Biochemist: The target is a bacterial dinitrogenase iron-molybdenum cofactor biosynthesis domain-containing protein.

Target sequence: MRKEKIAVPTNNPGGLAAERSDHFGHCDTYTVVDIVDGVIARTETANNNGHEEGGCLVPVRKLGELGVEAILVGGIGTRPLQGFAEQGIEVFFAPKALFPDAGSAVDGLLPSKFTVSV

Starting minibinder: MSEAKREETLRRLKELYRMIFAVNSRFSPPEVKRALGVLIRLATSAVEDKPLSEEDVREARRLVAAAEPIYRRPLRRVYERLMEIDEFRRS

Structural biologist: The structures and binding effects, however plausible, are computed rather than measured.

Biochemist: The binder's Leu10, in helix 1, rests against target Leu98. A colleague expects L10E to weaken binding. Do the predictions agree?

Structural biologist: No, predicted binding is stronger, and this becomes the working design. Glu10 still rests against Leu98, so the contacts don't explain the gain.

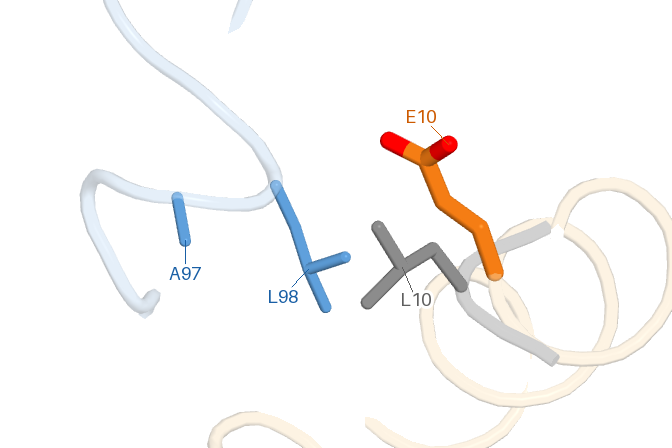
L10E beside target Ala97 and Leu98, with the old side chain gray, the new one orange and target residues blue. In every panel, a dashed line is a polar contact in that particular model; the discussion ignores those that don't recur across predictions.

Biochemist: Along that helix, Tyr17 contacts target Pro95, Leu98 and Phe99, while Asn24 touches target Phe92 and hydrogen-bonds to Val91's backbone. Is Y17F+N24Q likely to strengthen binding?

Structural biologist: Yes, greatly in the prediction, so both mutations join the working design. Those contacts persist, Gln24 adds a hydrogen bond to target Glu90, and binder Phe21 gains target Phe93, Ala94 and Gly108, though binder Arg18 loses its bond to Gly108's backbone. Shedding a hydroxyl may suit the nonpolar patch, and glutamine reaches farther, but I can't separate their effects.

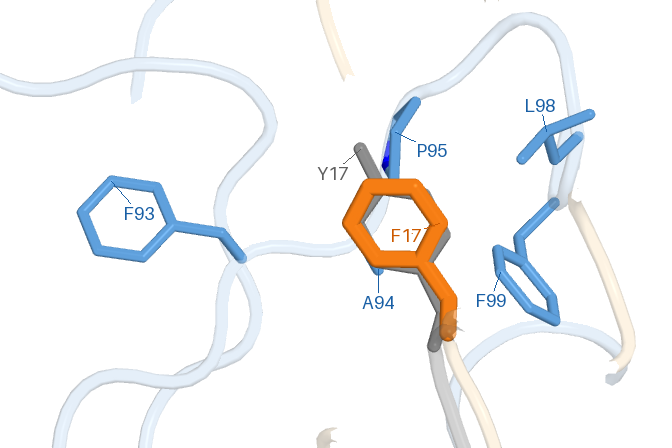
Y17F with target Pro95, Leu98 and Phe99.

Biochemist: Glu10 touches target Leu98, and binder Ser25 touches target Ser112. Rate E10A+S25A: helps, hurts or neutral?

Structural biologist: Neutral, as modelled, so the working design stands. Ala10 only grazes Leu98, while Ala25 meets Ser112 and target Lys113. Neither polar group seems essential.

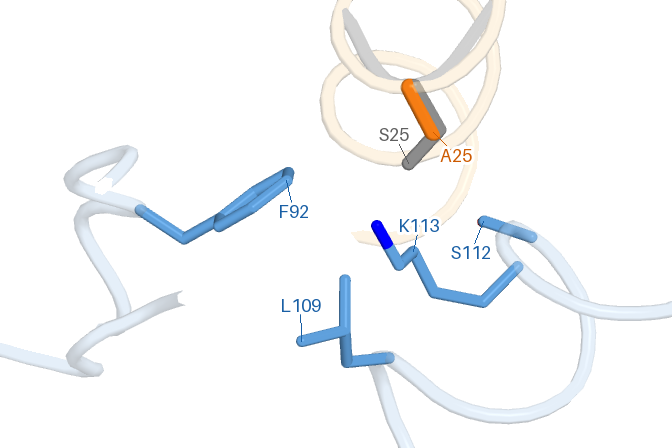
S25A near target Ser112 and Lys113.

Biochemist: Arg18 brushes target Gly108 and Ser112, and Ile40, in helix 2, leans on target Phe93. Is R18K+I40L an improvement?

Structural biologist: No, it's predicted to be on par and isn't kept. Lys18 contacts Gly108, and Leu40 retains Phe93. Preserving charge at one position and a branched hydrocarbon at the other probably changes little.

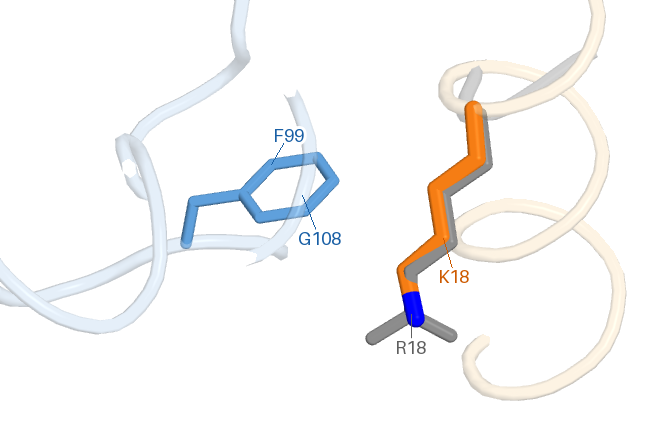
R18K near target Phe99 and Gly108.

Biochemist: Phe21 nestles among target Phe92, Phe93, Ala94, Phe99, Gly108 and Leu109, with Ser25 against target Ser112. What happens to affinity with F21L+S25Y?

Structural biologist: Predicted affinity falls sharply, and the binder shifts. Leu21 keeps only Phe92, Gly108 and Leu109, and binder Leu13 leaves target Leu98. Tyr25 meets target Lys3, Phe92 and Leu109, hydrogen-bonding to Lys3's backbone. Leucine may underfill the site, or tyrosine may displace the helix.

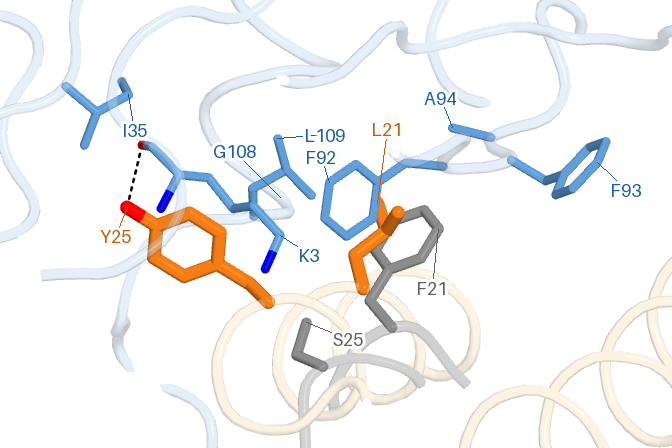
F21L+S25Y with target Lys3, Phe92 and Leu109.

Biochemist: From those same Phe21 and Ser25 contacts, my colleague expects F21Y+S25L to bind more poorly. Is that so?

Structural biologist: Yes, the prediction is weaker. Tyr21 hydrogen-bonds to target Phe93's backbone but loses Phe92 and Phe99. Leu25 contacts target Phe92 and Leu109, and binder Lys33 forms a salt bridge with target Glu90. The new polar contacts apparently don't repay the altered packing.

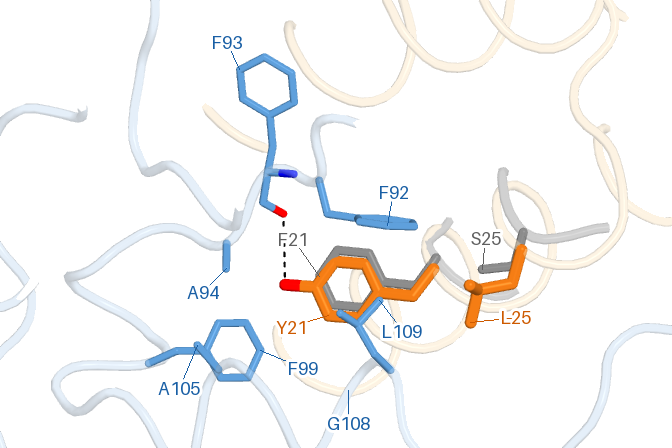
F21Y+S25L with target Phe92, Phe93 and Leu109.

Biochemist: Again with Phe21 in its nonpolar site and Ser25 against target Ser112, is F21L+S25D likely to strengthen binding?

Structural biologist: No, it probably weakens it greatly. Leu21 holds only target Phe92 and Leu109, and Asp25 skims target Glu90 and Lys113. Binder Phe17 loses target Phe99, and Gln24 its bond to Glu90. Losing the ring may loosen the interface, and aspartate could repel Glu90.

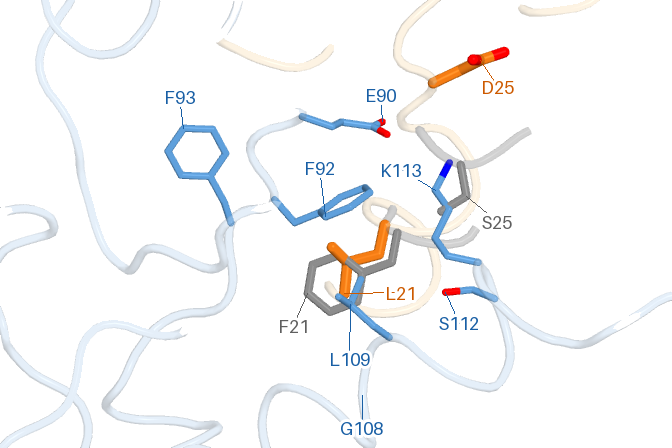
F21L+S25D with target Glu90, Phe92, Leu109 and Lys113.

Biochemist: Back to Glu10, against target Leu98. How would you rate E10K?

Structural biologist: Computationally neutral, so Glu10 stays. Lys10 keeps Leu98 and hydrogen-bonds to target Ala97's backbone. The sign of the charge seems unimportant here.

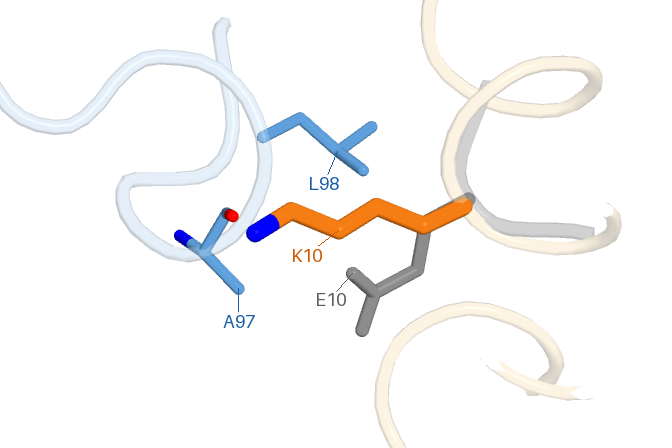
E10K beside target Ala97 and Leu98.

Biochemist: Binder Leu13 also contacts target Leu98, while Ser25 touches target Ser112. Does L13K+S25F improve on the working design?

Structural biologist: No, it's a large predicted step backward, with the binder repositioned. Lys13 retains Leu98, and Phe25 meets target Lys3 and Phe92. Binder Arg18 regains its bond to target Gly108, but Phe21 loses Phe93, Ala94 and Gly108. As with Tyr25, a bulky ring may move the helix, though the new charge could also contribute.

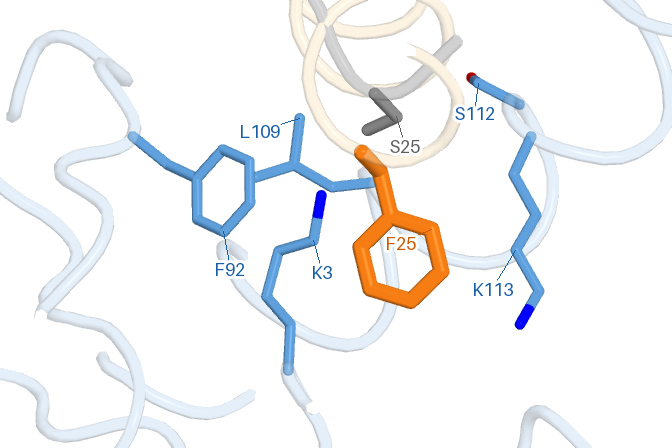
S25F with target Lys3 and Phe92.

Biochemist: Ile40 leans on target Phe93. What does I40M do to affinity?

Structural biologist: Computed affinity falls. Met40 still touches Phe93, so the contacts offer no explanation. Perhaps flexible methionine fits less snugly than branched isoleucine or leucine.

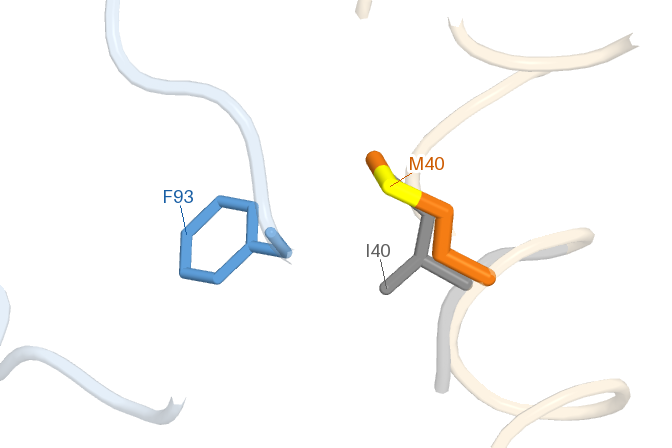
I40M against target Phe93.

Biochemist: Phe17 covers target Pro95, Leu98 and Phe99, and binder Ala22's backbone hydrogen-bonds to target Ser112. Is my colleague right to expect weaker binding from F17L+A22H?

Structural biologist: Yes, far weaker in the model, and the binder moves. Leu17 touches only target Phe93 and Pro95, and His22 makes no lasting contact. Binder Arg18 engages target Gly108 and Leu109, but Leu13 loses Leu98 and Phe21 loses Phe93 and Ala94. Leucine may cover too little, or histidine may crowd the approach to Ser112.

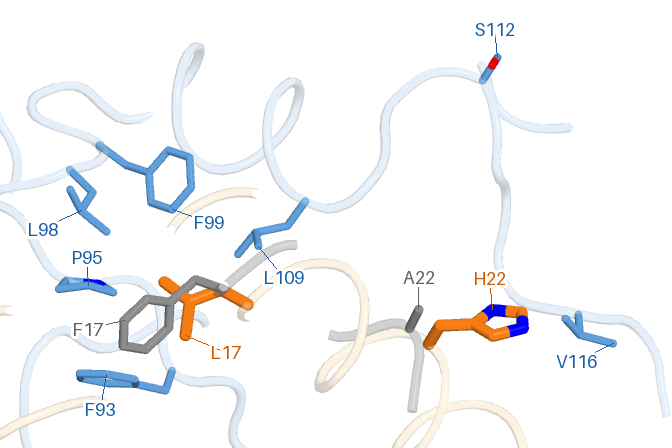
F17L+A22H with target Phe93, Pro95 and Ser112.

Biochemist: Gln24 hydrogen-bonds to target Glu90 and Val91's backbone, and lies against Phe92. Is Q24P likely to strengthen binding?

Structural biologist: No, it probably weakens it severely. Pro24 has no persistent target contact. Binder Ser25 abandons Ser112 to bond with Glu90, which binder Arg26 also touches. Proline cannot donate hydrogen bonds and may distort the helix.

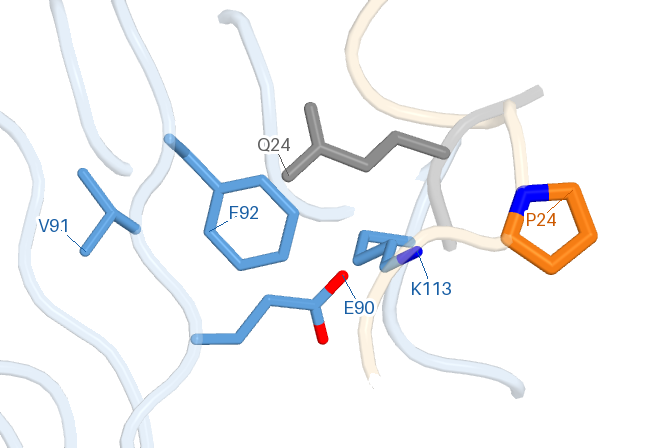
Q24P near target Glu90, Val91 and Phe92.

Biochemist: Gln24 has those same partners, and Val47, in helix 2, contacts target Pro95 and Leu98. Does Q24F+V47F help, hurt or neither?

Structural biologist: It's predicted to hurt badly. No reliable bound arrangement emerges, so I can't describe contacts. Phenylalanine lacks glutamine's amide and may also be too large at position 47.

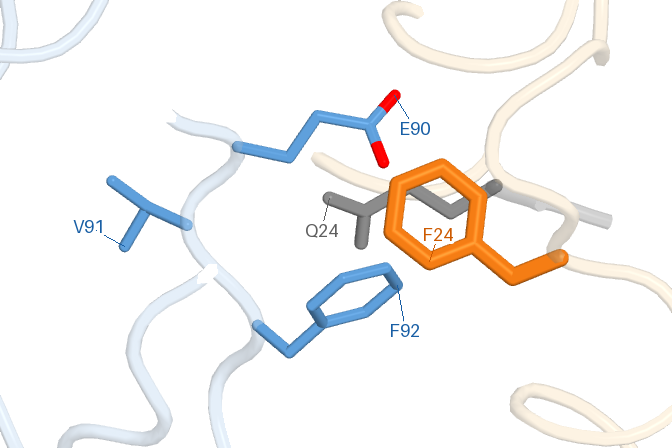
Q24F near target Glu90, Val91 and Phe92.

Biochemist: Is Q24Y an improvement, replacing the glutamine that engages target Glu90, Val91 and Phe92?

Structural biologist: No, it's a major predicted setback. Tyr24 retains only Phe92, and the binder shifts. Arg18 bonds to target Gly108 again, but Phe17 loses Phe99 and Phe21 loses Phe93 and Ala94. A hydroxyl on a rigid ring apparently cannot replace the amide.

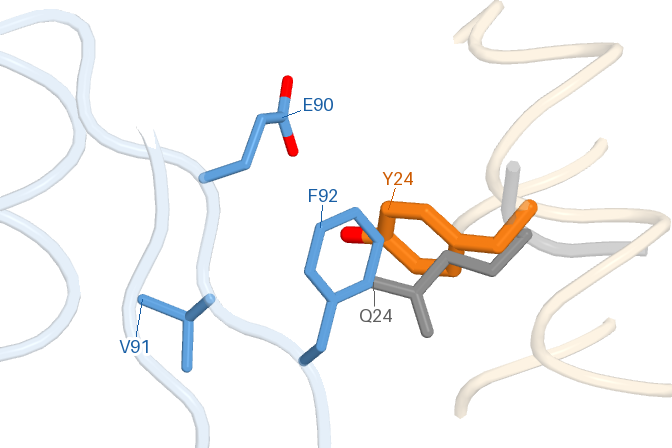
Q24Y near target Glu90, Val91 and Phe92.

Biochemist: Phe17 covers target Pro95, Leu98 and Phe99, and Phe21 fills the site by target Phe92 and Leu109. What happens to affinity with F17S+F21L?

Structural biologist: Predicted affinity drops steeply, and the binder's placement becomes uncertain. Removing both rings probably strips away much of the nonpolar interface.

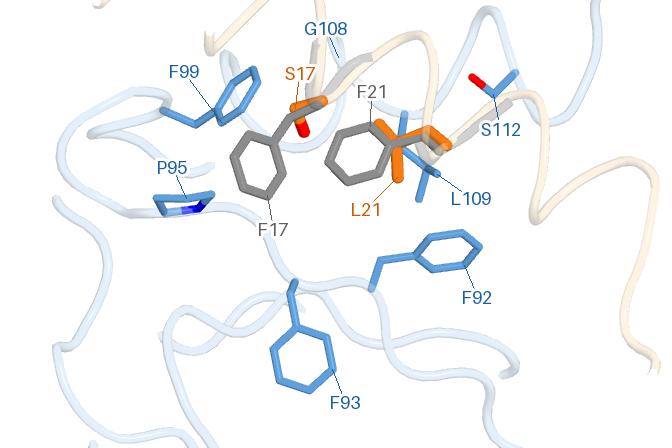
F17S+F21L laid onto the working design's pose, with target Phe92, Pro95, Phe99 and Leu109.

Biochemist: Glu10 and Leu13 both touch target Leu98. My colleague expects E10P+L13R to bind more poorly. Your opinion?

Structural biologist: The prediction agrees. Pro10 scarcely reaches Leu98, Arg13 keeps it, and binder Val47 loses target Pro95. Proline may disturb helix 1, or arginine's charge may suit this nonpolar spot poorly.

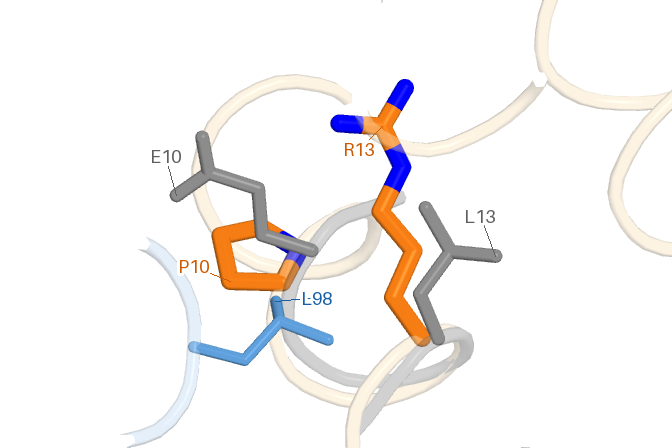
E10P+L13R beside target Leu98.

Biochemist: Which design comes out best?

Structural biologist: L10E+Y17F+N24Q, with a confidently modelled interface and far stronger predicted binding than the start.

Its sequence: MSEAKREETERRLKELFRMIFAVQSRFSPPEVKRALGVLIRLATSAVEDKPLSEEDVREARRLVAAAEPIYRRPLRRVYERLMEIDEFRRS

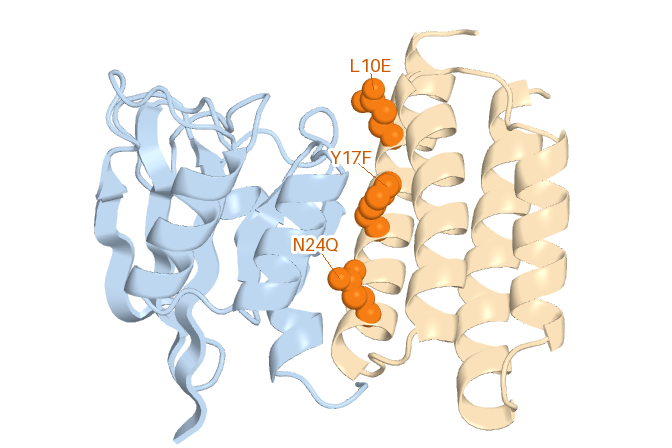
The final complex, with the target pale blue, the binder pale orange and side chains that differ from the start as orange spheres.

Biochemist: So what does this target want from a binder?

Structural biologist: The predictions favor phenylalanines at binder positions 17 and 21, covering the target's nonpolar surface from Phe92 to Phe99 and around Leu109. They favor glutamine at 24, hydrogen-bonding to target Glu90 and Val91's backbone. Branched nonpolar residues support these: Leu13 and Val47 at target Leu98, and isoleucine or leucine at 40 against target Phe93. Small residues seem to suit 22 and 25, near target Ser112. Position 10 accepts glutamate, lysine or alanine, and 18 accepts arginine or lysine.

The clearest things to avoid are proline or tyrosine at 24 and methionine at 40, each unfavorable alone. Smaller side chains at 17 or 21, tyrosine at 21, positive charge at 13, and bulk at 22, 25 or 47 also look unfavorable, though that evidence comes only from paired mutations.